Researcher: The surface this binder covers is a long, partly hydrophobic face formed by two helices of the exodeoxyribonuclease 7 small subunit from a Cloacimonadota bacterium.

Target sequence: MNESNGNPLLNFEKSLRSLEATVERLQQEQLDLDLMVKLYEEGIAHLEACQKALEGAELKIRQLNTRIKAGETEGNENG

Starting binder, itself two helices joined by a loop: SISEMFKRLNFTAKEILKIMKELLEAGKSSKEENERNKKAAIKFFEEAIEINRKAKELLEREEKEAEEEEEEDD

Computed backbone of the complex, before any changes:
Amino acid sequence: MNESNGNPLLNFEKSLRSLEATVERLQQEQLDLDLMVKLYEEGIAHLEACQKALEGAELKIRQLNTRIKAGETEGNENG
Amino acid sequence: SISEMFKRLNFTAKEILKIMKELLEAGKSSKEENERNKKAAIKFFEEAIEINRKAKELLEREEKEAEEEEEEDD
């Protein structure tokens, strides 16, 4: 059982695939406006999921970088 | 920043949606207008996909660099 990565980027890939599938559906020739609006709304939801996943990954990386810099400045001089 | 890029994408997405909903409510649905709106929506999502892929690649590089700094003991 490999649990080393609760990686938000895996959630990104799932959402990106869903957005790509929505774009393929939009390319169908026989879309009325109502269906286009519905598909477009679905696409927006998938895009938002992609963006949330990337923002979560960005926070994780910034937290890692902050710990590295804090180790440098922490110096343990509070004594 | 990624957050600023996403704010711009979300704004554009909502503007396109608003235009399509207004046309739907007005009951005006010419073939040419529907085709133009479909092309705009497709183009927008294709650009958004590419931007998100590039952002993911950037974040993967930054994560890799951070992990390498942790492992650099020697």
């Amino acid at each position: 059982m490999n649990e080393s990565n609760g990686n938000p980027l895996l959630n990104f890939e799932k959402s990106l695939r869903s957005l790509e599938a929505t774009v393929e559906r939009l390319q169908q020739e026989q879309l009325d406006l109502d269906l286009m609006v519905k598909l477009y709304e679905e696409g927006i939801a998938h895009l938002e999921a992609c963006q949330k996943a990337l923002e979560g990954a960005e926070l994780k990386i910034r937290q890692l970088n902050t710990r590295i810099k804090a180790g440098e400045t922490e110096g343990n001089e509070n004594g | 920043s990624i957050s600023e890029m996403f704010k711009r994408l979300n704004f554009t997405a909502k503007e396109i949606l608003k235009i399509m909903k207004e046309l739907l409510e007005a009951g005006k649905s010419s073939k040419e207008e529907n085709e133009r709106n479909k092309k705009a929506a497709i183009k927008f999502f294709e650009e958004a996909i590419e931007i998100n892929r590039k952002a993911k690649e950037l974040l993967e590089r930054e994560e890799k660099e951070a992990e390498e700094e942790e492992e650099e003991d020697d």

What kind of evidence do we have?

Modeller: All structures and outcomes are computed rather than measured, with each change in binding reflecting how a structure prediction model rates the variant's interface. Mutations are always in the binder, and each variant is compared with the baseline, the best design so far.

Researcher: What does L9T/I16V do, in the binder's first helix?

Modeller: Predicted affinity falls. Position 9 only grazes the target with either side chain, and V16 still meets target Y40, as I16 does. Binder A13 loses its backbone hydrogen bond to Y40, so the smaller side chains may let the helix settle differently.

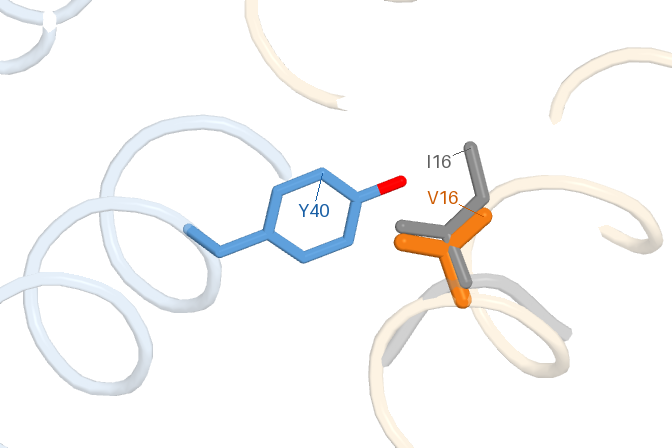
I16V beside target Y40, with the old side chain gray, the new one orange and target residues blue. In every panel, a dashed line is a polar contact in that particular model; a bond that most other predictions lack is treated as absent in the text.

Researcher: And L17E/L24K/F45L, across both helices?

Modeller: It underperforms badly in silico. Binder L17 lies against target Y40, E41 and I44, whereas E17 keeps only I44 and brings a negative charge near target E48. K24 exchanges target L33 and D34 for V37 and a salt bridge with E41, and L45 covers less than the phenylalanine. Acid at a greasy site is a plausible cost, but the mutations can't be separated here.

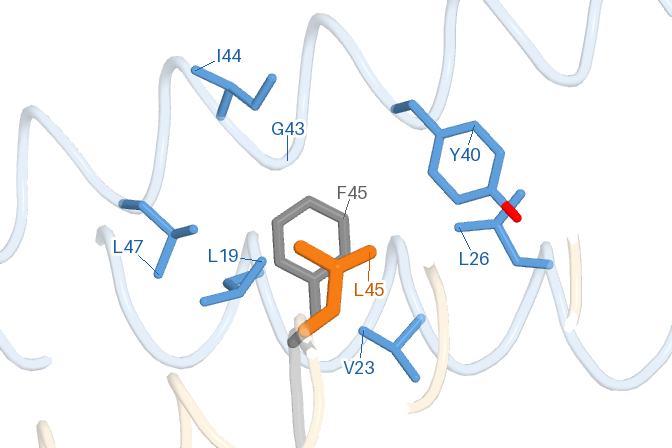
F45L among target L19, V23, L26, Y40, G43, I44 and L47.

Researcher: How about I2Y/N10H/F44R?

Modeller: Predicted affinity drops sharply. Y2, at the binder's tip, still rests on target E58, but H10 loses the asparagine's hydrogen bond to target Q51. In the second helix, R44 gives up the phenylalanine's hold on target Y40 and L47, probably because a charged side chain suits that nonpolar patch poorly.

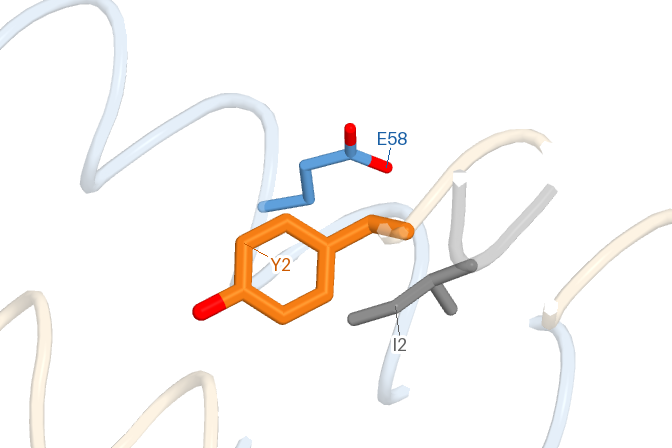
I2Y next to target E58.

Researcher: What happens with I2V/K38E/I49M?

Modeller: A large fall in predicted affinity, with no reliable placement of the binder, so only the old contacts can be read. I2 meets target E58, and I49 sits against target L16, L19 and E20. K38, in the second helix, touches target M36 and donates a hydrogen bond to the backbone of Q28, which a glutamate side chain could not do.

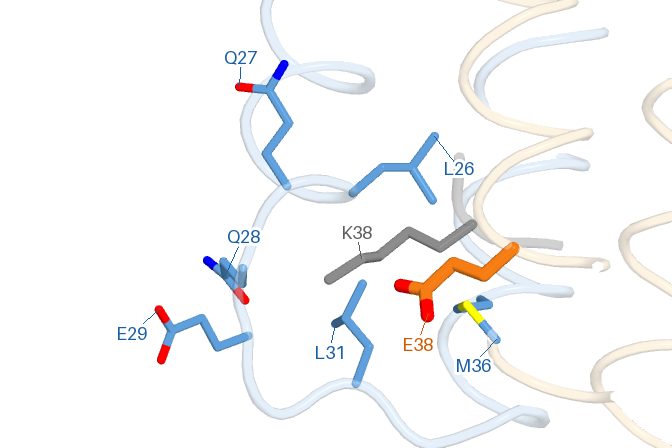
K38E near target Q28 and M36, with the variant laid onto the earlier design's pose.

Researcher: Does K28R/K56Q change things?

Modeller: In silico, it underperforms by a wide margin. Loop residue K28 only brushes target L33, and R28 finds no lasting partner. In the second helix, K56 lies along target F12 and L54 and forms a salt bridge with E13. Q56 keeps F12, but leaves L54 and offers E13 only a neutral hydrogen bond, which suggests that lysine's reach and charge are useful.

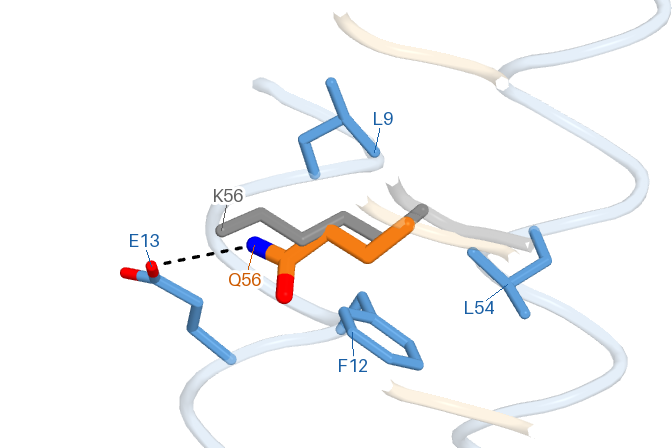
K56Q with target L9, F12, E13 and L54.

Researcher: And L9N/A41Y?

Modeller: Here predicted affinity declines. N9 loses the leucine's faint touch on target Q51. Y41, in the second helix, adds target I44 to the alanine's contact with Y40, yet binder A13 and I16 lose their links to Y40. The large ring may be crowding its neighbours.

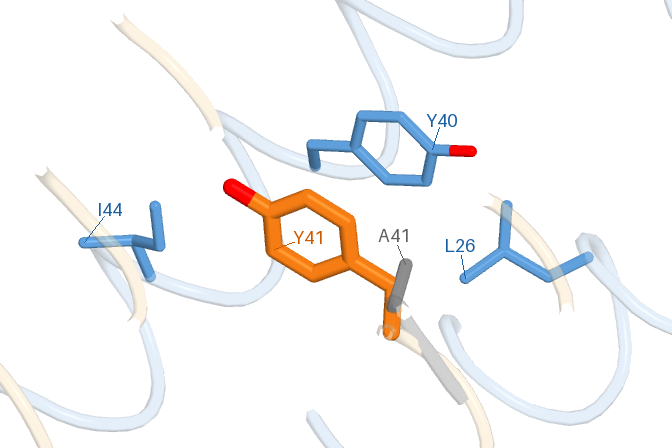
A41Y beside target L26, Y40 and I44.

Researcher: What about A41D/L59E, both in the second helix?

Modeller: Predicted affinity plunges, and the modelled docking becomes uncertain. In the baseline, A41 faces target Y40, while L59 nestles against target L54, E58 and I61. Both mutations put acid against nonpolar surface, and E59 might also repel E58, so either could be responsible.

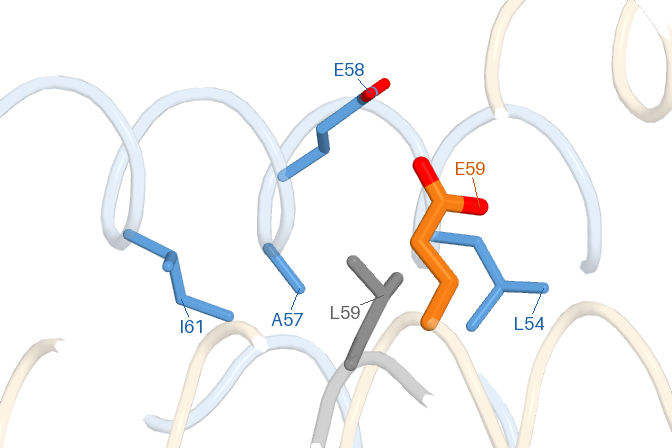
L59E near target L54, A57, E58 and I61, with the variant laid onto the earlier design's pose.

Researcher: How does A13Y/R53N fare?

Modeller: It heavily underperforms the baseline in silico. A13 fits against target I44, with its backbone hydrogen-bonded to Y40. Y13 instead reaches target L47 and hydrogen-bonds to E48, while binder I16 and L17 slip off Y40, as though the bulk displaces the first helix. In the second, N53 loses the arginine's salt bridge with target E20.

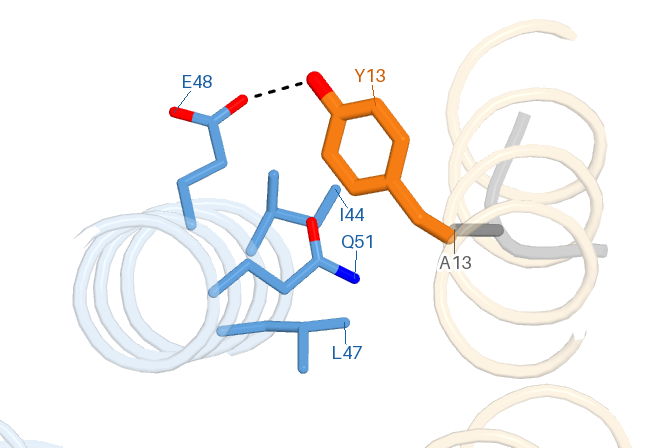
A13Y near target I44, L47, E48 and Q51, with the old binder laid onto the new pose.

Researcher: And F44L/I49A/E60S, along the second helix?

Modeller: There is a steep loss of predicted affinity. L44 no longer holds target Y40 and L47, A49 scarcely reaches target L16 and L19, and S60 all but leaves target L9. Every side chain shrinks, so the likely cost is poorer coverage of hydrophobic surface.

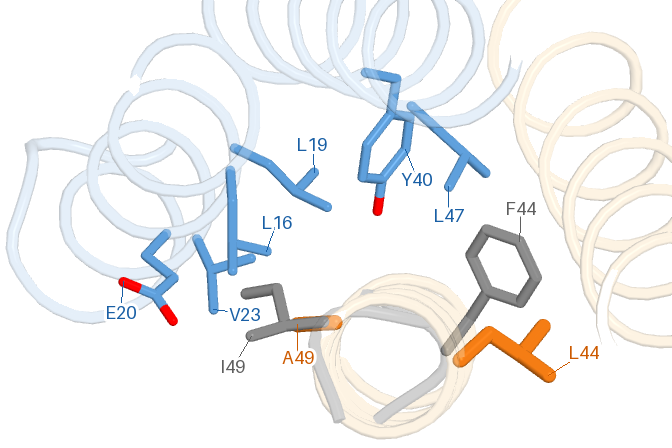
I49A and F44L facing target L16, L19, E20, V23, Y40 and L47.

Researcher: What comes of S3R/L24R/E72F?

Modeller: Predicted affinity is essentially unchanged, and the baseline stays. At opposite ends of the first helix, R3 gains a salt bridge with target E58, and R24 keeps target L33 and D34 while adding V37 and a salt bridge to D34. Position 72 stays clear of the target. Binder I2 and A66 lose their contacts, which may offset the gains.

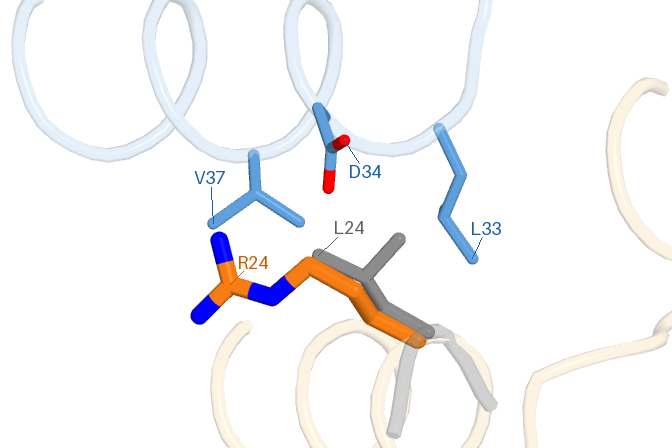
L24R with target L33, D34 and V37.

Researcher: And N10G/I42R/F44L?

Modeller: The variant underperforms severely in silico, and its position on the target is unresolved. Glycine removes the side chain that bonds to target Q51 and tends to loosen a helix. Arginine puts charge where I42 meets target L26 and Q27, and leucine replaces the ring against target Y40 and L47. Any of these could contribute.

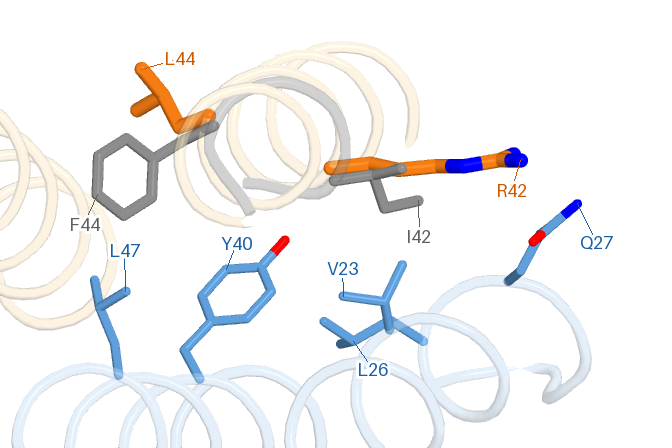
I42R and F44L near target V23, L26, Q27, Y40 and L47.

Researcher: What does N52S/E72F do, in the second helix?

Modeller: Predicted affinity rises, and this becomes the baseline. N52 touches target F12 and L54, while S52 keeps only F12. Meanwhile binder I2 gains target L54, E55 and a backbone hydrogen bond with E58, so the smaller serine may let the binder seat better. F72 remains away from the target and also appears in the earlier neutral variant, which points toward N52S without isolating it.

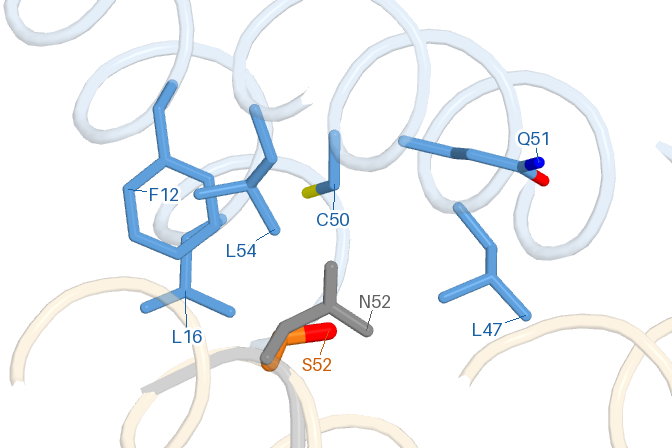
N52S among target F12, L16, L47, C50, Q51 and L54.

Researcher: On that baseline, how does S3K/N10L do?

Modeller: It underperforms in silico. K3, like the serine, only skims target Q51 and E55. L10 leans on target L47 and E48 but cannot hydrogen-bond to Q51, and binder I2 loses its backbone bond with target E58. The added nonpolar contact apparently fails to repay those polar links.

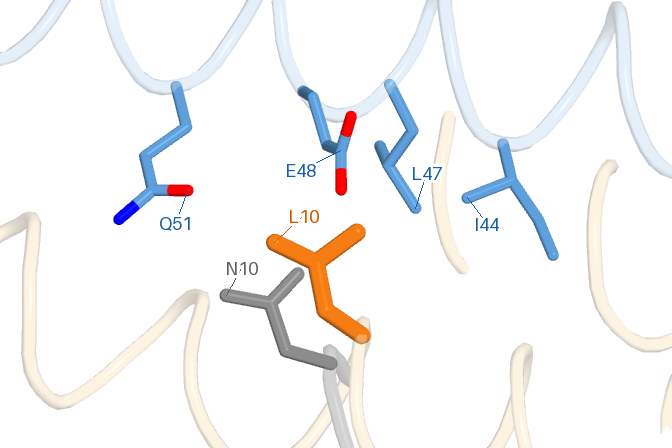
N10L beside target I44, L47, E48 and Q51.

Researcher: And F45L/E67L/D74N?

Modeller: This variant outperforms the baseline in silico and replaces it. L45 keeps target V23 and Y40 but gives up L19, L26, G43 and I44. Late in the second helix, L67 settles against target L64, which the glutamate hardly reaches, and binder E70 gains target I68. Terminal N74 stays free. The new hydrophobic pairing may help, as may shedding negative charge near an acidic target. F45L is evidently tolerable here, which casts more suspicion on its earlier partners, L17E and L24K.

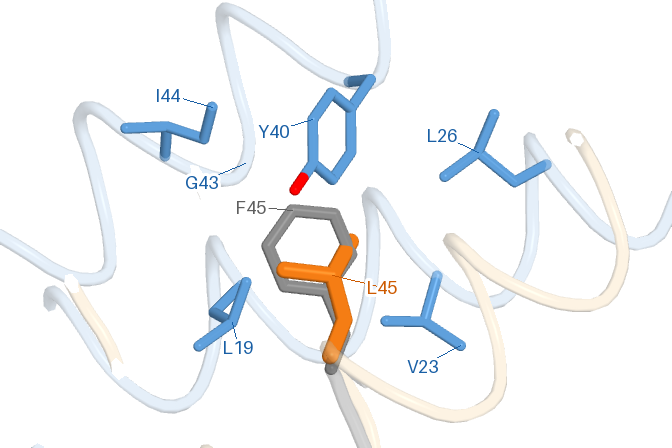
F45L with target L19, V23, L26, Y40, G43 and I44.

Researcher: What about S3E/L17I, in the first helix?

Modeller: Predicted affinity falls a long way. I17 keeps target I44 but loses Y40 and E41, perhaps because isoleucine branches closer to the backbone than leucine. E3 loses the serine's light touch on target Q51 and E55, and binder I2 comes away from target L54, E55 and E58, possibly through repulsion between E3 and those glutamates.

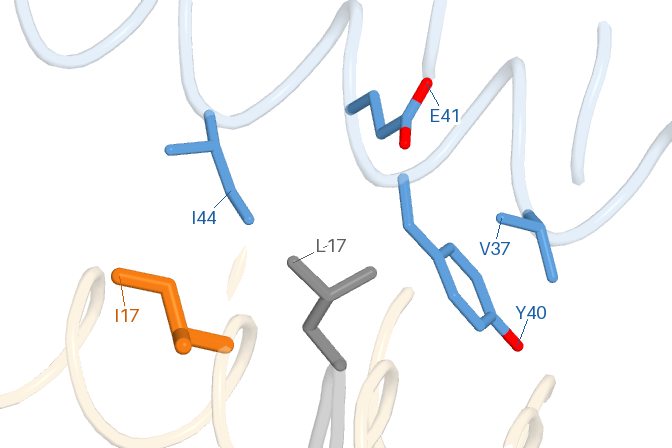
L17I near target V37, Y40, E41 and I44.

Researcher: And A13P/A48Q?

Modeller: In silico it underperforms greatly, and the contacts do little to explain why. P13 retains the alanine's links to target Y40 and I44, and Q48 still meets target L47, although binder F6 loses L47. Proline may strain the first helix, or glutamine may be too large and polar for its place in the second.

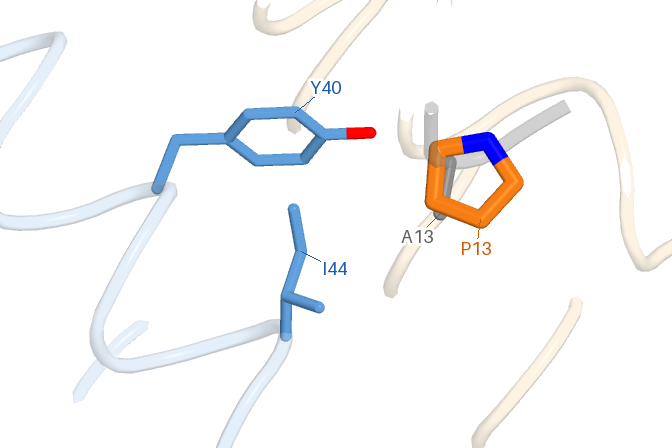
A13P beside target Y40 and I44.

Researcher: Which design is best overall?

Modeller: The one carrying F45L/N52S/E67L/E72F/D74N. Its predicted affinity is far above the starting design's, and its interface is modelled with confidence.

Final sequence: SISEMFKRLNFTAKEILKIMKELLEAGKSSKEENERNKKAAIKFLEEAIEISRKAKELLEREEKEALEEEEFDN

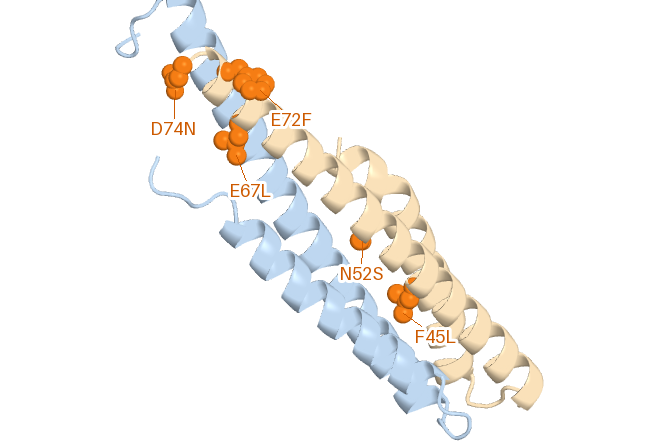
The whole final complex, with the target pale blue, the binder pale orange and side chains that differ from the start as orange spheres.

Researcher: So what does this target want from a binder?

Modeller: The predictions favor nonpolar coverage of target Y40, I44 and L47, using binder I16, L17 and F44 alongside small alanines at 13, 41 and 48. Leucine is enough at 45. Binder I42 and I49 cover the target's first helix, while I2, F6, L59 and L67 follow its second, from around L54 to L64. A small serine appears to suit position 52.

They also favor specific polar partners: binder N10 for target Q51, K38 for the Q28 backbone, and positive K21, R53 and K56 for target E41, E20 and E13. Since mutations always come in groups, these preferences are inferences. The predictions argue against charge on the hydrophobic face, acids near the target's glutamates, bulk or proline at the small alanine sites, and trimming F44 and I49. Extra salt bridges at the edges bring no clear predicted gain.